# Mutating a minibinder against a DUF2513 protein

The target is a DUF2513 domain-containing protein from Bacillota.

Target sequence: MKLNPDCVRDILLSVESICTCNRIMNYNSDSEDNPKLLRKYPCDEIVYHIQQCDKHGFLVDVNIRIEDEVYYINIKDLSPRGHAFIANIREDDIWNETKSIAEKVGSLSLPILAQIAENVIAERIESQTNLNYQ

Starting binder: NAAAESLKEREEALYAIIYQLSKILLAILAQLQELQQQQQEEEQEDEEAEEEEAELRRQFQQYLTQFRQARRELREVQARLAAEKASNQ

Predicted complex (target, then binder):
Amino acid sequence: MKLNPDCVRDILLSVESICTCNRIMNYNSDSEDNPKLLRKYPCDEIVYHIQQCDKHGFLVDVNIRIEDEVYYINIKDLSPRGHAFIANIREDDIWNETKSIAEKVGSLSLPILAQIAENVIAERIESQTNLNYQ
Amino acid sequence: NAAAESLKEREEALYAIIYQLSKILLAILAQLQELQQQQQEEEQEDEEAEEEEAELRRQFQQYLTQFRQARRELREVQARLAAEKASNQ
Repeated sequence: MKLNPDCVRDILLSVESICTCNRIMNYNSDSEDNPKLLRKYPCDEIVYHIQQCDKHGFLVDVNIRIEDEVYYINIKDLSPRGHAFIANIREDDIWNETKSIAEKVGSLSLPILAQIAENVIAERIESQTNLNYQ
Repeated sequence: NAAAESLKEREEALYAIIYQLSKILLAILAQLQELQQQQQEEEQEDEEAEEEEAELRRQFQQYLTQFRQARRELREVQARLAAEKASNQ
């Protein structure tokens, strides 16, 4: 399945919003009580992108259980890498620029998407340096 | 191996450091924009506002130096991790 950056962002935002020291995020493929941001995606798209986020180290303690073709997913928290990524792409203008650059990549992966977001933030900070000194 | 695990721990720490520095830098930029807008609306120069602006610019430079160094170190750590992966295959 092709990486969908908006699905990744919505998953990580949902985890950040829901998870606390006493609360975990649950996603069940046949539930109406799934996180609001995730309801617009097909279940197989959500499962794929949760697996990508876990594989690349953005999430902590992901548990996936399948019973009778229903997915039961629990996510404990964002990792430090996940927090850093969300901080970079929380604002829509940063996110839209990140996606615009990502569209030019022939084989987009989650680590590449994260690197693009870091570079967008850094470029904006550096461009302000030139304006502020002159 | 032990070297690769140490590098992964440093990589995670650098992500956290860069996140905190970017947050600080963007907050200072927002404050500078607010001060410039207030001076334009009042159509007067305020010596106290000029001193505040100068202090914010000085703080920005201090954090920017740290931000640049942390990003440079992250790139080095990531390159070493990639080299460890290639040599182990």

All structures and outcomes here are computed predictions, with no experiment to confirm them.

## 1. L64Y

Binder L64, in helix 2, becomes a larger aromatic tyrosine. Its partners are unknown because the starting binder cannot be placed reliably on the target. Relative to that binder, the current lead, L64Y is predicted to disfavor complex formation. Placement stays uncertain, and the mutation is dropped.

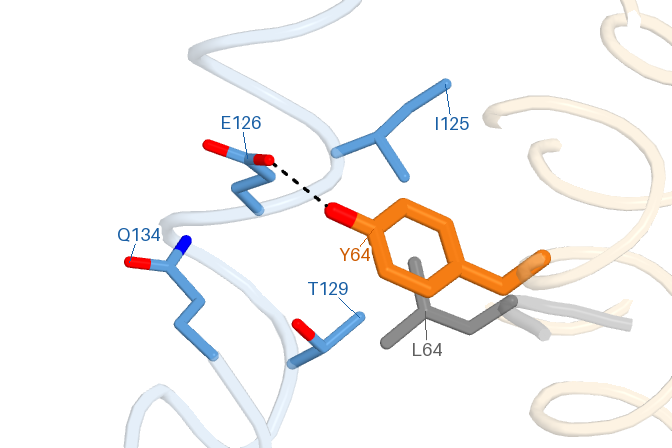
L64Y, with the old side chain gray, the new one orange, and target I125, E126, T129 and Q134 blue. These views use one predicted model apiece and draw its polar contacts as dashes; the text follows the consensus of the predictions, so the two can differ.

## 2. R57E and L74M

In binder helix 2, R57E reverses a charge and L74M adds flexibility; neither original residue has known contacts. Should both be made, recognition of the target is expected to stay about the same. No dependable pose emerges, and neither is kept.

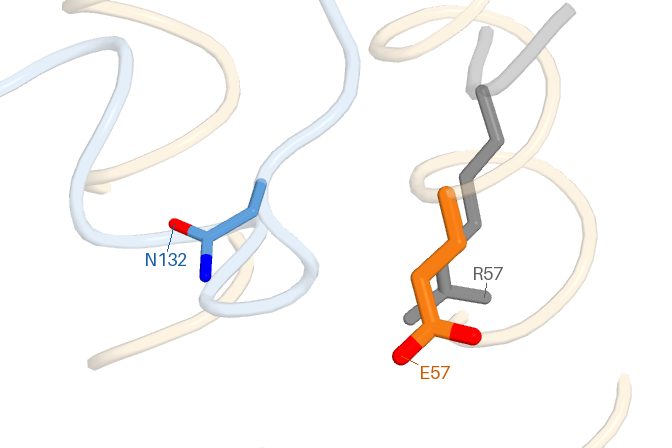
R57E with target N132.

## 3. R57Q

Binder R57, still without an assigned partner, becomes neutral glutamine. The mutation has little influence on predicted binding. The complex remains poorly defined, and the current lead stands.

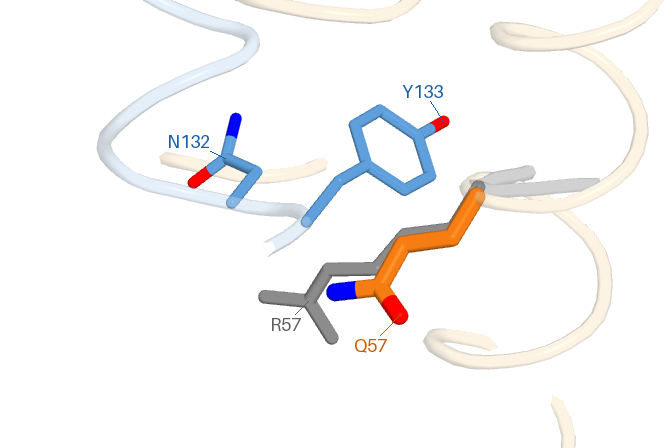
R57Q with target N132 and Y133.

## 4. L64F

Phenylalanine replaces binder L64, whose contacts are undefined. Relative to the current lead, L64F seems to disfavor the modelled complex and is dropped. Both aromatics fare worse here, perhaps through bulk, though no reliable pose supports this.

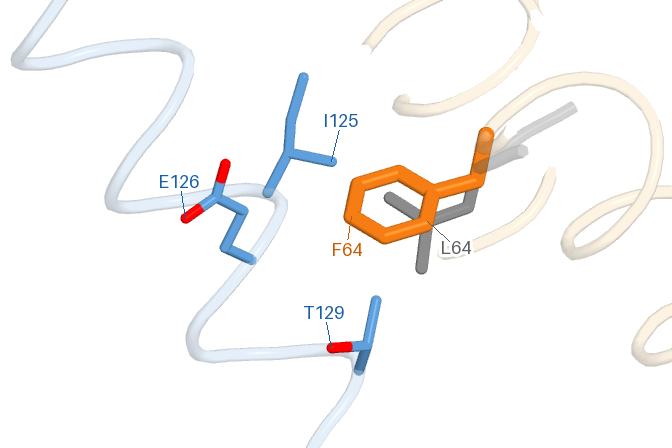
L64F with target I125, E126 and T129.

## 5. R71E

Binder R71 in helix 2, with no established partner, becomes acidic. With this mutation, recognition is predicted to deteriorate. The uncertain placement offers no explanation, and arginine stays.

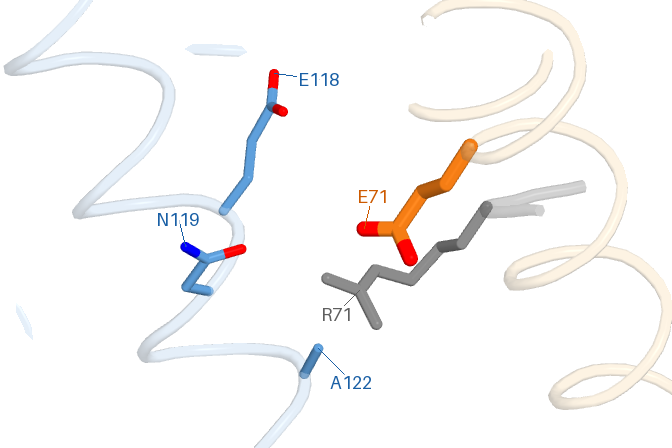
R71E with target E118, N119 and A122.

## 6. S22M

Small, polar S22 in binder helix 1, its contacts unknown, becomes a longer, hydrophobic methionine. S22M disfavors predicted binding and is discarded. The pose is too doubtful to show why.

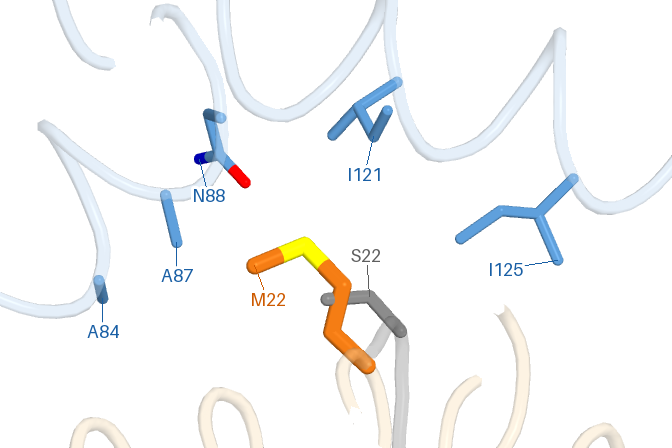
S22M with target A84, A87, N88, I121 and I125.

## 7. R71F

Binder R71, still unplaced, trades its charge for a ring. Against the current lead, R71F is computed to disfavor complex formation and is rejected. Both replacements remove a positive charge, which may matter, but neither yields trustworthy contacts.

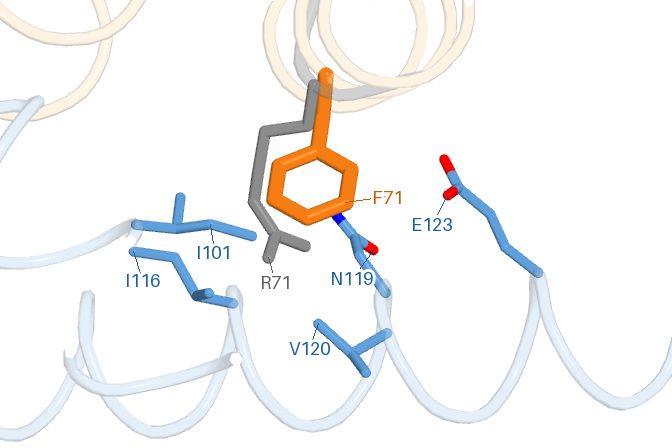
R71F, with the old binder overlaid on the new pose, and target I101, I116, N119, V120 and E123.

## 8. L32M and F67W

This candidate unbranches binder L32 in helix 1 and enlarges the ring of F67 in helix 2, neither with known partners. Should both mutations be made, predicted recognition continues essentially unaltered. Docking remains unresolved, and neither carries forward.

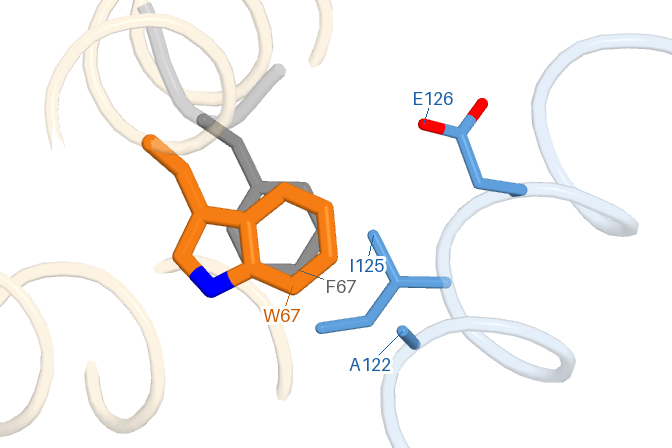
F67W with target A122, I125 and E126.

## 9. A16M

Binder A16 in helix 1, with no defined contacts, lengthens to methionine. The mutation strongly favors predicted binding, and this candidate becomes the current lead.

The binder now takes a well-defined position, with M16 against target P80. Methionine probably reaches the nonpolar proline ring where alanine is too short, helping to anchor the helix.

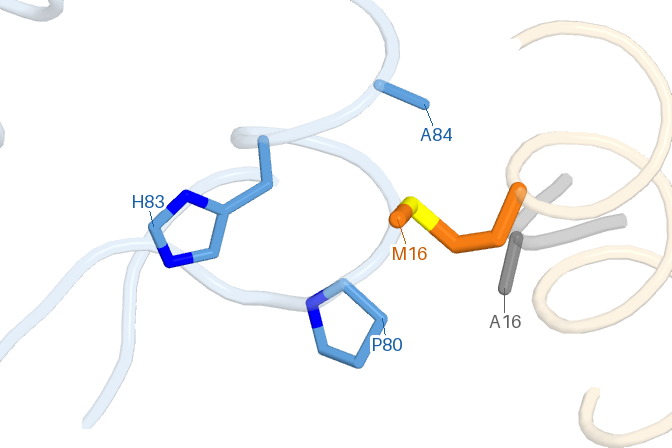
A16M with target P80, H83 and A84.

## 10. F60H

Binder F60 in helix 2 rests against target T129 and becomes histidine. Relative to the current lead, F60H is predicted to favor complex formation, and it is kept alongside A16M.

H60 both packs against and hydrogen-bonds to target T129 and Y133. A polar ring likely suits these hydroxyl-bearing residues better than phenylalanine does. Elsewhere, binder L29 gains contact with target I125, and binder R57 with target Y133. Target E118 loses its packing with binder I18 and its salt bridge with binder R71.

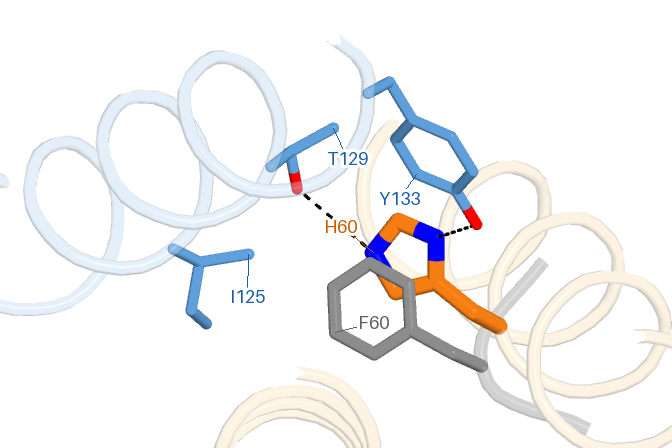
F60H with target I125, T129 and Y133.

## 11. R57Q

Binder R57 now hydrogen-bonds to the backbone of target N132 and leans on target Y133. Should it become glutamine, recognition is expected to change little. Q57 retains the Y133 contact without the hydrogen bond, suggesting that bond is dispensable. The current lead keeps arginine.

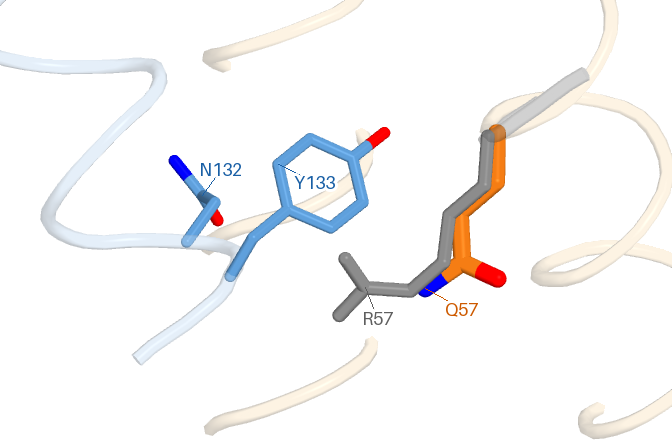
R57Q with target N132 and Y133.

## 12. L64A

Binder L64, which only grazes target I125, E126 and T129, shrinks to alanine. This mutation within the binding region strongly disfavors predicted binding and is dropped.

A64 still brushes target I125 and T129, but binder L26 loses target I125, and binder H60 loses both its packing and its hydrogen bond with target Y133. Despite its light contacts, leucine may fill space that holds neighboring side chains in position.

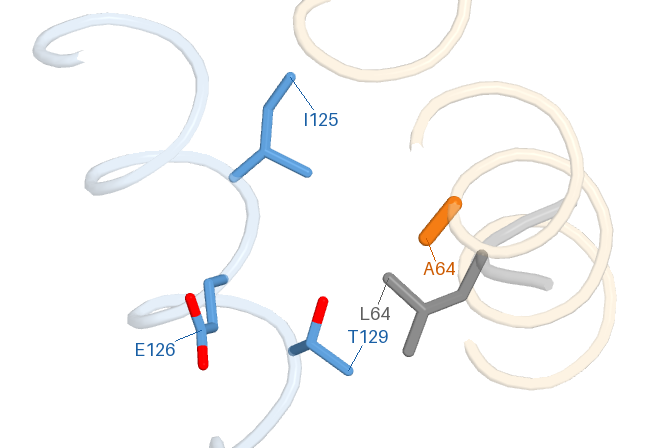
L64A with target I125, E126 and T129.

## 13. F67I

Binder F67 lies against target A122 and I125 and becomes a smaller, β-branched isoleucine. Compared with the current lead, F67I seems to greatly disfavor the modelled complex. The binder can no longer be placed reliably, so the broad ring is probably important for covering this hydrophobic patch. Phenylalanine stays.

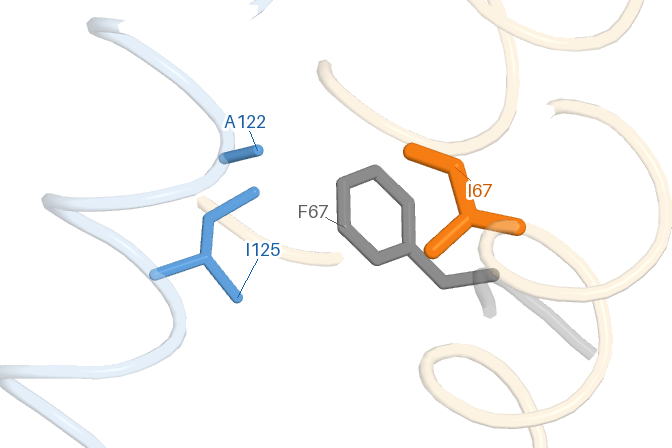
F67I with target A122 and I125.

## 14. Y15F

Binder Y15 in helix 1 hydrogen-bonds to target R81 and packs against target R81 and E118. Should Y15F remove its hydroxyl, predicted recognition stays about level, so the current lead is unchanged.

F15 keeps only the R81 packing. Meanwhile, target E118 regains packing with binder I18 and a salt bridge with binder R71, and binder Q78 hydrogen-bonds to target Q115. These gains may offset the losses, or the hydroxyl may contribute little.

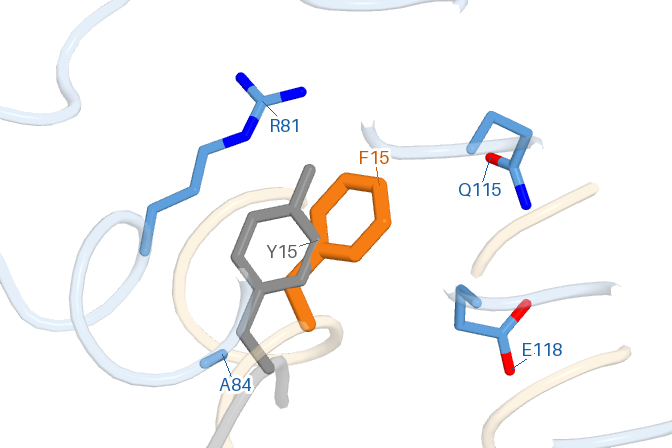
Y15F with target R81, A84, Q115 and E118.

## 15. K23E and R57Q

Binder K23 in helix 1, which has no lasting target contact, reverses charge. Binder R57, touching target N132 and Y133, becomes glutamine. Together they have a roughly neutral influence on predicted binding and are not kept.

E23 also finds no stable partner, which likely explains the tolerance, and Q57 again contacts only target Y133.

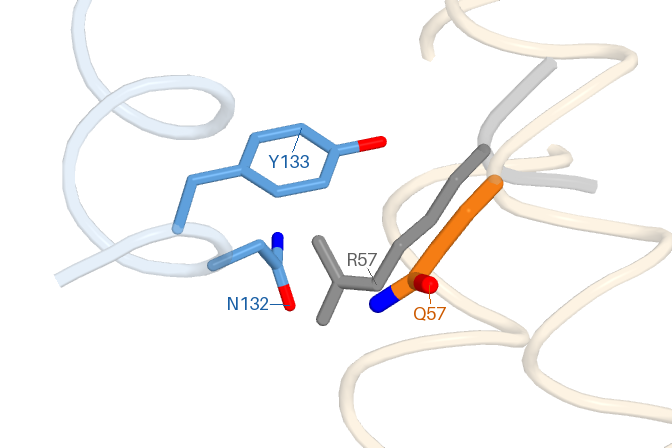
R57Q with target N132 and Y133.

## 16. L29I and R57Q

Binder L29 in helix 1, against target I125, Q128 and N132, becomes isoleucine, while binder R57, beside target N132 and Y133, becomes glutamine. Relative to the current lead, the pair is predicted to disfavor complex formation and is dropped.

I29 retains only target Q128, and Q57 has no persistent contact, though binder L64 now packs against target T129. Since R57Q alone is neutral, L29I or its combination with R57Q is the likely cause. Branching nearer the backbone may limit the side chain's reach.

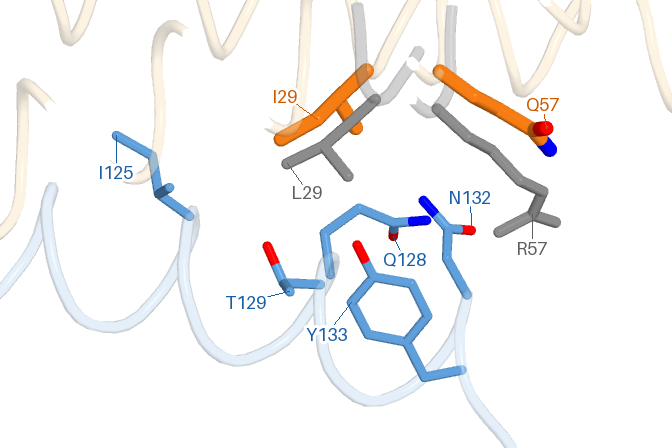
L29I and R57Q with target I125, Q128, T129, N132 and Y133.

## 17. Y19A and L64M

Binder Y19 in helix 1, resting on target A87, shrinks to alanine. Binder L64, lightly touching target I125, E126 and T129, becomes methionine. Should both be made, recognition is predicted to improve, and both enter the current lead.

A19 contacts target A84, and M64 packs against target I125 and T129. Binder M16 gains target H83, while packing is lost between binder L29 and target I125, and between binder R57 and target Y133. Alanine may let helix 1 settle closer, and flexible methionine may supply the volume alanine lacks at position 64 without a rigid ring. Neither mutation is tested alone, so their contributions cannot be separated.

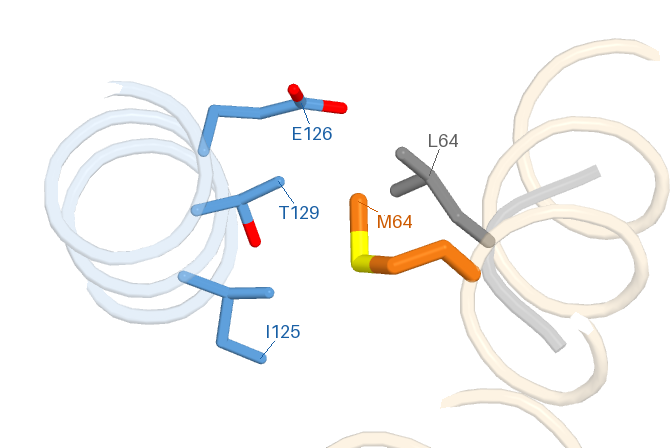
L64M with target I125, E126 and T129.

## The resulting design

The best design carries A16M, Y19A, F60H and L64M. Its predicted binding is far better than the starting binder's, and its interface is modelled with confidence.

Final binder: NAAAESLKEREEALYMIIAQLSKILLAILAQLQELQQQQQEEEQEDEEAEEEEAELRRQHQQYMTQFRQARRELREVQARLAAEKASNQ

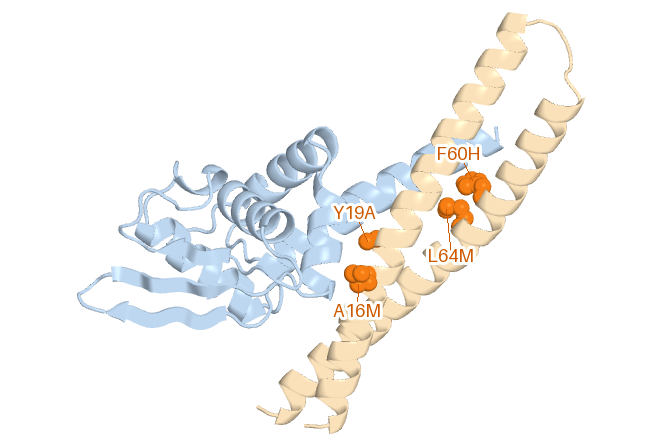
The whole final complex, with the target pale blue, the binder pale orange, and side chains that differ from the start as orange spheres.

## What this target wants from a binder

On binder helix 1, the predictions favor a long hydrophobic side chain at position 16, where methionine covers target P80, H83 and A84. Binder E12 contacts target P80 and hydrogen-bonds to the R81 backbone, and either tyrosine or phenylalanine at binder position 15 can lie against target R81. A small residue at binder position 19 is favored when paired with M64.

They also favor hydrophobic cover around target I125, supplied by binder L25, L26, M64 and aromatic F67, with binder L29 against target Q128. Polar groups border this patch: binder H60 hydrogen-bonds to target T129, binder R68 forms a salt bridge with target E126, and binder R71 hydrogen-bonds to target N119.

Binder positions 23 and 57 appear tolerant. The predictions argue most strongly against alanine at 64 and isoleucine at 67, and also against L29I paired with R57Q. Aromatics at 64, methionine at 22, and glutamate or phenylalanine at 71 are disfavored too, though that evidence comes only from binders with no reliable pose.